Tuning a nanobody against a fungal hydrophobin

The target is a hydrophobin from the fungus Dendrothele bispora, or possibly one domain of it. The site is largely helical and combines hydrophobic side chains with a few charged and polar ones.

Target sequence: MFNRLSTLVATIALAMAVAKAQCATGSVAECCDTTIDVTTPADPFVEIILRLLGIPASTATGSVGIDCQPGSDCGDPLCCTTAATVNIPILGGLTPVAAGCVPA

Starting nanobody: QVQLQESGGGLVQAGGSLRLSCAASGITIIDLVVAWYRQTPGKQRERIAIIDDLGKIGYVDSVKGRFTISRDDAKNTMYLQMNSLIPEDTAVYYCNLWQVYSPEGLFFWGRGTQVTVSS

Predicted complex (target, then binder):
Amino acid sequence: MFNRLSTLVATIALAMAVAKAQCATGSVAECCDTTIDVTTPADPFVEIILRLLGIPASTATGSVGIDCQPGSDCGDPLCCTTAATVNIPILGGLTPVAAGCVPA
Amino acid sequence: QVQLQESGGGLVQAGGSLRLSCAASGITIIDLVVAWYRQTPGKQRERIAIIDDLGKIGYVDSVKGRFTISRDDAKNTMYLQMNSLIPEDTAVYYCNLWQVYSPEGLFFWGRGTQVTVSS
């Protein structure tokens, strides 16, 4: 009885932790230093990032993240549909960015 | 050797206007992203105006309707017209050039020019 209760508690805790950290299918968890909303019309700097990611500005939604790392252990975790490293000279070169981001 | 030379900064009363210029030498500004940044002590440098490589123009909300970025490719110079200045616009203003598709990472900063808006 005691072992089964301990196993149930561990199972519940693991399921709650997984559910808390999960993004929708097709999205990945990201922590970004800077987030910029995609407006209509989009800011030209945001459009440059979208072009570097190969994303048409007409289909872009949510926000763009800059200096991103995989994960959700941060103050403002995001779920993003695209994440890649792109060359942005003004930001010091190879920059991890994300797009299609919504709050996790 | 690429150099960016800002001019036109100074002290101005609130409600006044200034025009900043940034002349480039050693590089042509055609096809580059041109931008103006500003920085107050203790804060990160903030982009306030941009003309991208496709000619699209953008501003941050705090300067929209008051500031106008422009460029004169024949003079190899970019400008920032600043109207209706407020004390919160006090900062060092930097011009900036960079190339979007640049494997070597081409970008350049000016030395900055102080703008001070008194009440």

All structures and binding effects here are computed predictions, so experiments might find otherwise. Residues are numbered sequentially along each chain, without an antibody scheme.

At the start, the nanobody's CDR2 loop faces target P44, F45, E47 and R51, while CDR3 reaches target F45, I48, L52 and N87 to I90. From the framework, binder R47 forms a salt bridge with target D43, and binder W109 rests on target I90. Every substitution is in the binder, and each trial is built on and compared with the best design so far, called the working design.

Trial 1 makes W98->V in CDR3, where the tryptophan lies against target F45, I48, I88, P89 and I90. Predicted affinity is far lower, and the substitution is dropped. The variant has no reliable pose, probably because valine cannot span the hydrophobic surface that the broad indole ring covers.

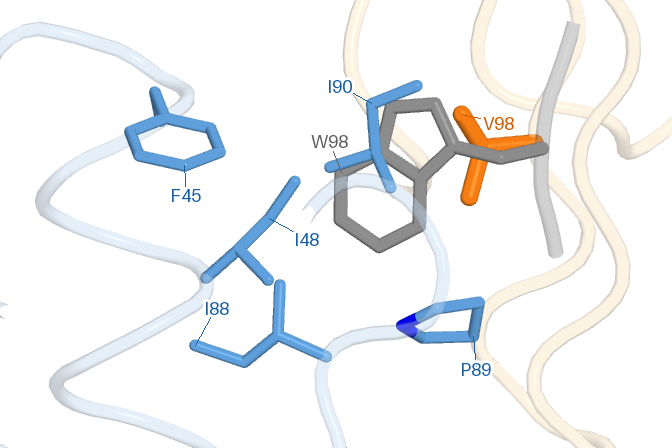
W98->V overlaid on the earlier pose, with the old side chain gray, the new one orange, and target F45, I48, I88, P89 and I90 blue. Throughout, dashed lines are the polar contacts of just the one model drawn; only those that persist from model to model count as bonds in the text.

Trial 2 pairs Q99->R with L106->V, at CDR3 positions that only graze target P89. The predicted effect is positive, and both enter the working design. Neither new residue keeps a steady target contact, but binder Y37 now meets target I90, and binder P103 meets target N87 and P89. Binder I50 and W98 lose touch with target F45 and I88, respectively, and binder S102 loses its backbone hydrogen bond to target N87. The loop may be resettling, through either substitution or both.

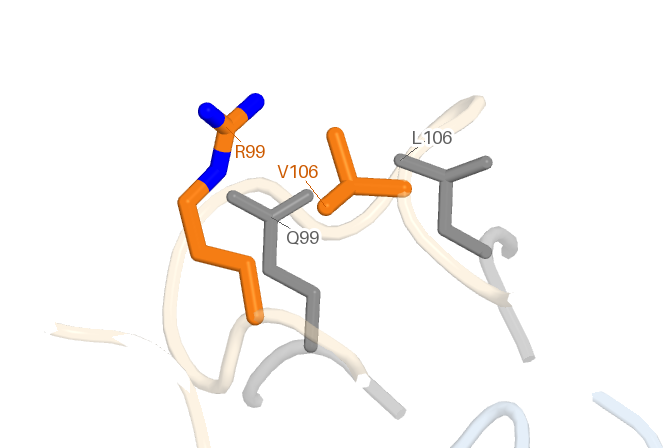
Q99->R and L106->V, with no target residue near enough to draw.

Trial 3 tries L54->Y in CDR2, where leucine leans on target R51. Predicted affinity is about the same, so leucine stays. Tyrosine also lies against R51, and binder Y101 gains a hydrogen bond to that arginine, without evident net benefit.

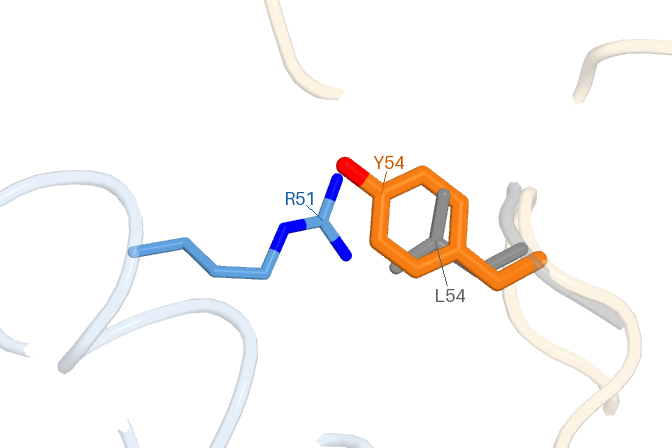
L54->Y beside target R51.

In trial 4, D52->Y replaces a CDR2 aspartate that contacts target P44 and I48, forms a salt bridge with target R51 and sits near the like charge of target E47. This is predicted to weaken binding greatly and is discarded. No dependable pose emerges, suggesting too little room for an aromatic ring.

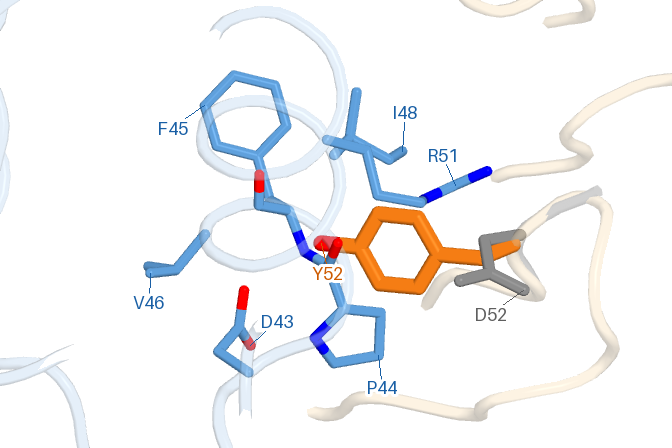
D52->Y overlaid on the earlier pose, near target P44, F45, I48 and R51.

Trial 5 combines G58->N in CDR2 with Y101->D in CDR3. The glycine brushes target P44, and the tyrosine rests on target L52. The predicted effect is strongly negative, and neither is kept. The variant cannot be placed with confidence. A charge beside leucine or added bulk at the glycine could each be responsible.

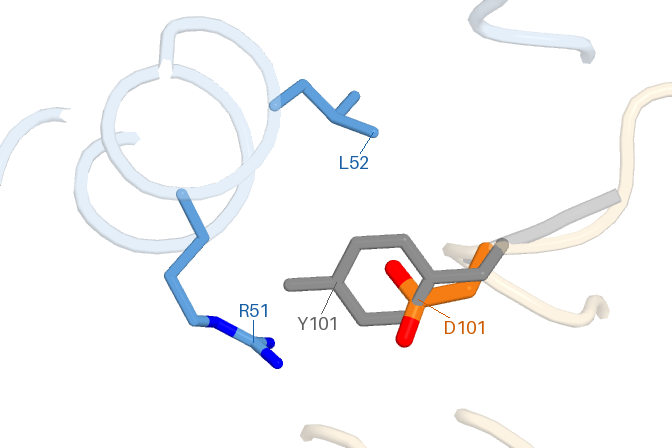
Y101->D overlaid on the earlier pose, beside target R51 and L52.

Trial 6 makes D52->G, removing the side chain that sits among target P44, E47, I48 and R51. Predicted affinity is higher, and glycine joins the working design. It only skims target P44. Binder Y101 gains a hydrogen bond to target R51, binder D53 now lies near target E47, and binder K56 loses its contacts with target P44 and E47, salt bridge included. Taken with the tyrosine result, this suggests a cramped position where relief from crowding or repulsion outweighs the lost salt bridges.

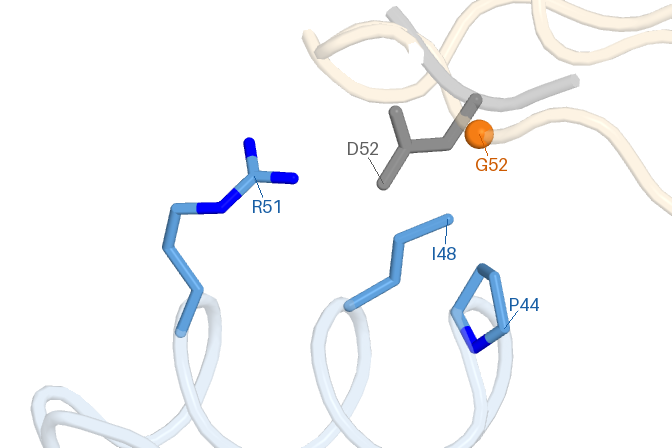
D52->G with target P44, I48 and R51.

Trial 7 brings I50->T and D53->L to CDR2. The isoleucine covers target P44 and F45, while the aspartate, near target E47, pairs with target R51. Together they are predicted to be very harmful, and both are dropped. There is no trustworthy pose to inspect, but the cause could be poorer hydrophobic packing, the missing salt bridge or both.

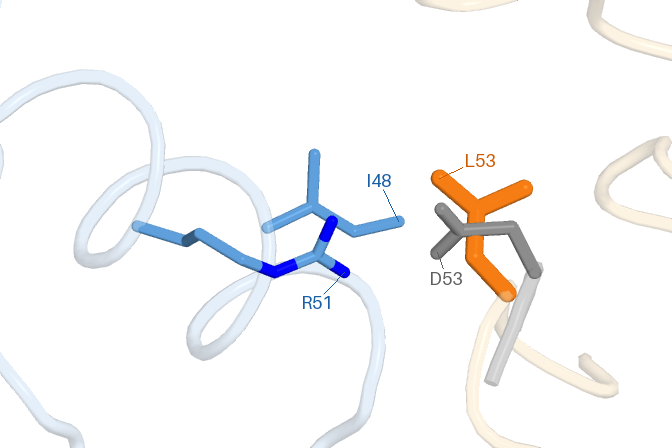
D53->L overlaid on the earlier pose, near target I48 and R51.

Trial 8 tests Y101->F, where tyrosine donates or accepts a hydrogen bond with target R51 and touches target L52. Predicted affinity is lower, so tyrosine remains. Phenylalanine contacts both residues but lacks the hydroxyl, which points to the hydrogen bond as the useful difference.

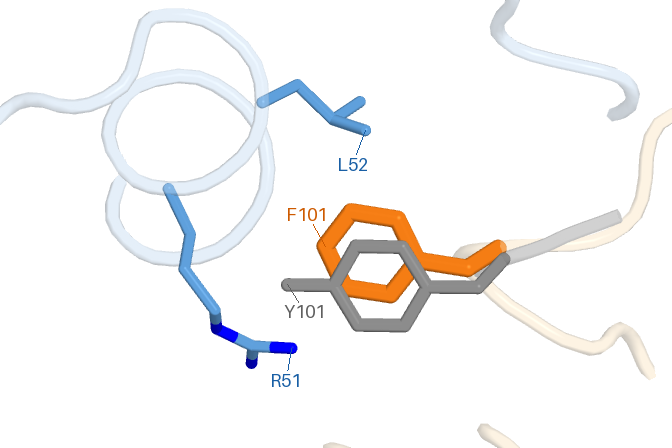
Y101->F beside target R51 and L52.

Trial 9 makes F107->V in CDR3, where the ring sits against target P89 and I90. The substitution is predicted to strengthen binding and is carried forward. Valine keeps both contacts, and binder S102 regains its backbone hydrogen bond to target N87, although binder Y37 leaves target I90. A smaller hydrophobic residue may let the loop seat more comfortably.

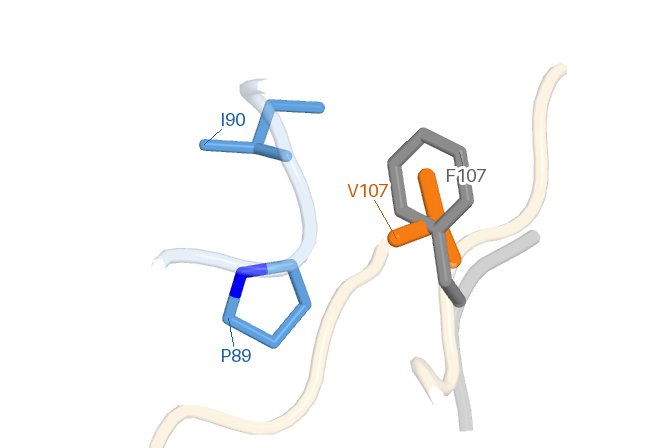
F107->V against target P89 and I90.

In trial 10, V100->R changes a CDR3 valine that contacts target I48. The predicted effect is sharply negative, and valine is retained. No reliable pose is found, plausibly because a long, charged side chain fits poorly into this hydrophobic patch.

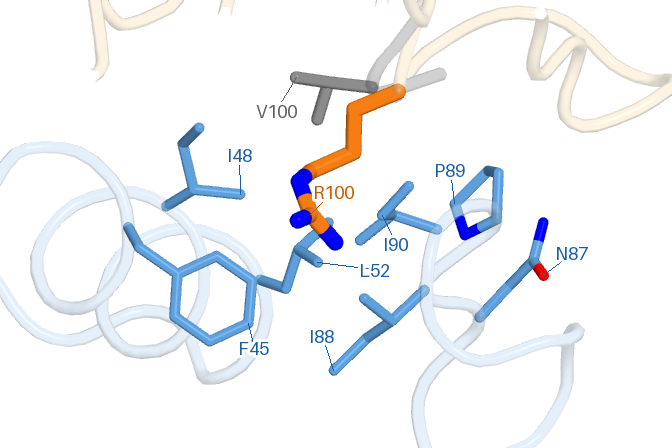
V100->R overlaid on the earlier pose, with target F45, I48, L52 and N87 to I90.

Trial 11 tries G58->H, where glycine lightly touches target D43 and P44. This is predicted to weaken binding and is set aside. Histidine makes fuller contact with both, but binder R47 and I50 lose their hold on target F45. The added bulk seems to displace more valuable packing.

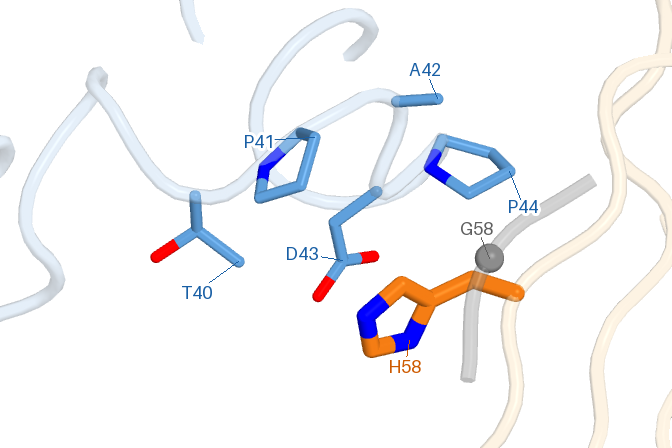
G58->H beside target T40, P41, A42, D43 and P44.

Trial 12 makes I50->L at the CDR2 contact with target P44 and F45. The swap is predicted to be harmless but no gain, so isoleucine stays. Leucine covers the same residues, binder W98 reaches target I88, and binder R47 loses its salt bridge to target D43. Either aliphatic shape appears adequate.

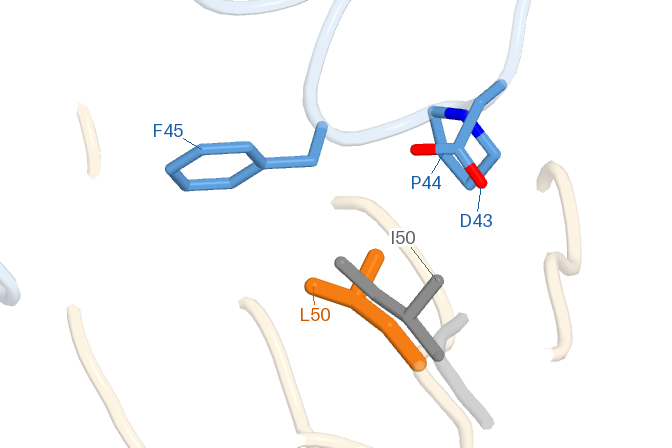
I50->L with target D43, P44 and F45.

Trial 13 uses L54->N to put a polar residue where leucine meets target R51. The predicted effect is neutral, and the working design is unchanged. Asparagine only grazes target E47 and R51, implying that the leucine contact contributes little.

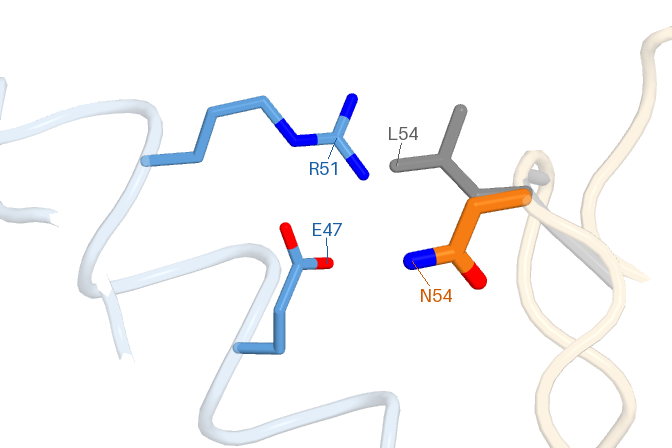
L54->N near target E47 and R51.

Trial 14 joins V33->S in CDR1 with P103->Y in CDR3, whose current residues brush target I48 and N87, respectively. Predicted affinity is much lower, and both are discarded. Those light contacts persist, binder W98 adds target L52 and I88, and binder Y101 settles against target R51, but binder S102 loses its bond to target N87. The contacts hardly explain so large a drop; either original residue might support loop shape.

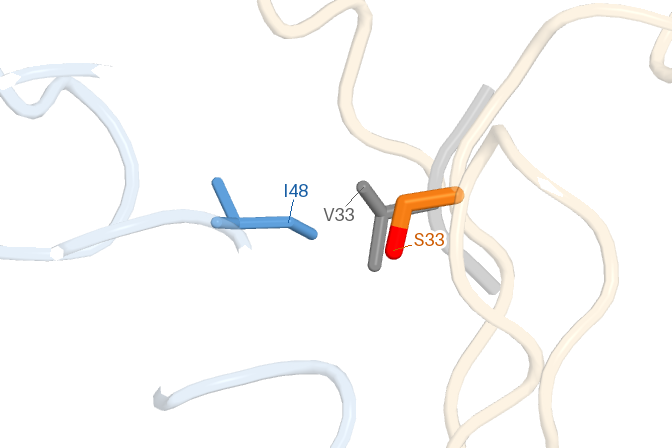
V33->S near target I48.

Trial 15 makes R99->K, where arginine has marginal contact with target P89. Predicted affinity is essentially unchanged, and arginine remains. Lysine is just as peripheral and has the same charge, which probably explains the tolerance.

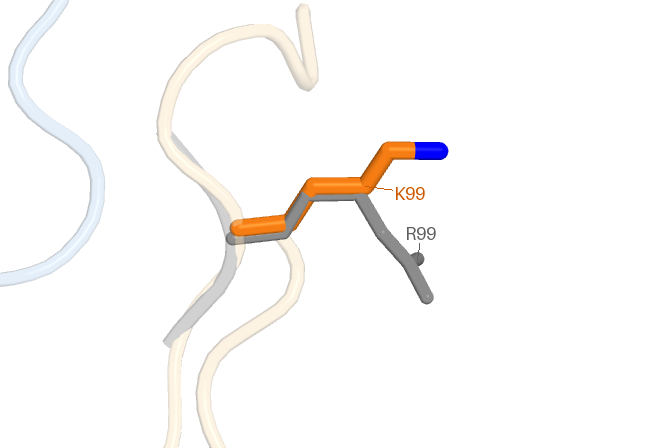
R99->K, with no target residue near enough to draw.

Trial 16 combines V106->L, restoring the starting residue, with V107->D. The first valine skims target P89, while the second lies against target P89 and I90. The pair is predicted to be harmful, so both valines stay. The new residues make the same contacts. A carboxylate against nonpolar side chains is a plausible cost, but it is not separated from the reversion.

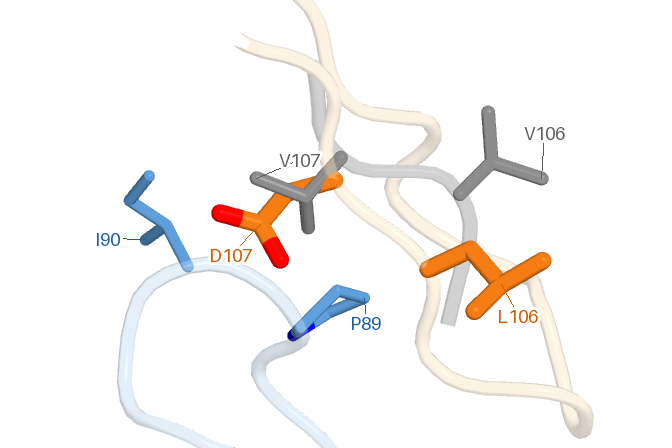
V106->L and V107->D with target P89 and I90.

Trial 17 tests L54->I, again at the leucine beside target R51. The predicted effect is negligible, and leucine is kept. Isoleucine scarcely reaches target E47 and R51. As with tyrosine and asparagine, side chain identity seems to matter little here.

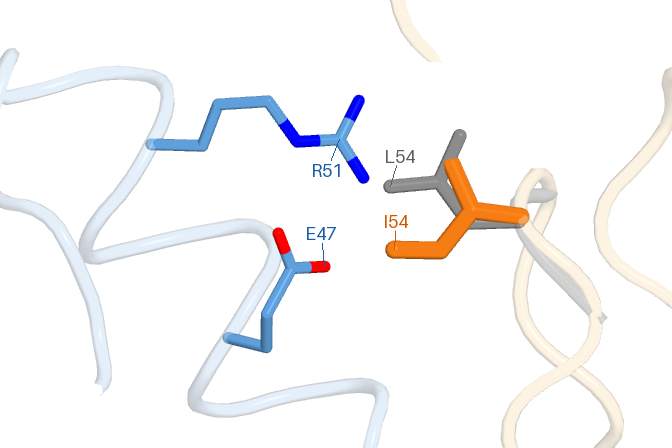
L54->I near target E47 and R51.

Trial 18 makes Y101->V, replacing the tyrosine that bonds to target R51 and rests on target L52. The predicted effect is negative, and the substitution is dropped. Valine holds no steady target contact, presumably being too short to reach either partner.

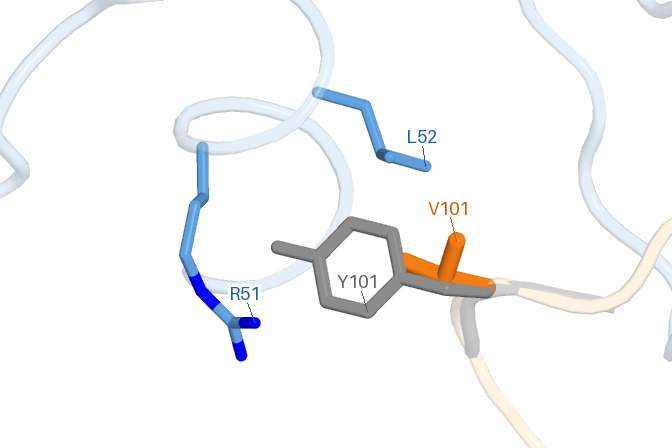
Y101->V with target R51 and L52.

The best design overall is the working design from trial 9, carrying D52->G, Q99->R, L106->V and F107->V. Its predicted affinity is far higher than that of the starting nanobody, and its interface is modelled with confidence.

Final nanobody: QVQLQESGGGLVQAGGSLRLSCAASGITIIDLVVAWYRQTPGKQRERIAIIGDLGKIGYVDSVKGRFTISRDDAKNTMYLQMNSLIPEDTAVYYCNLWRVYSPEGVVFWGRGTQVTVSS

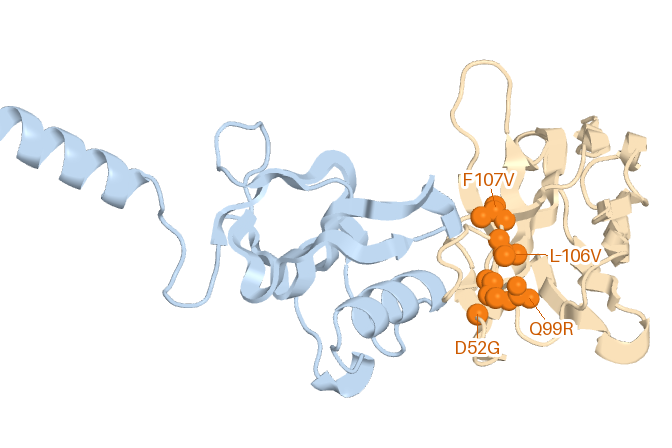
The final complex, with the target pale blue, the binder pale orange and the side chains that differ from the start as orange spheres.

Against this target, the predictions favor hydrophobic cover for target P44, F45, I48, P89 and I90. In the binder, that means a broad aromatic at W98, isoleucine or leucine at 50, and compact nonpolar residues at V100 and V107, with W109 alongside. They also favor tyrosine at binder 101, whose ring meets target L52 while it hydrogen-bonds to target R51. The modelled interface further links binder R47 to target D43, binder D53 to target R51 and binder S102 to target N87, though no trial isolates their worth.

Glycine is favored at binder 52 and 58, while binder 54 is tolerant and 99 accepts arginine or lysine. The predictions argue against adding bulk at those glycines, shrinking binder W98 or Y101, and placing charge against the target's hydrophobic patch.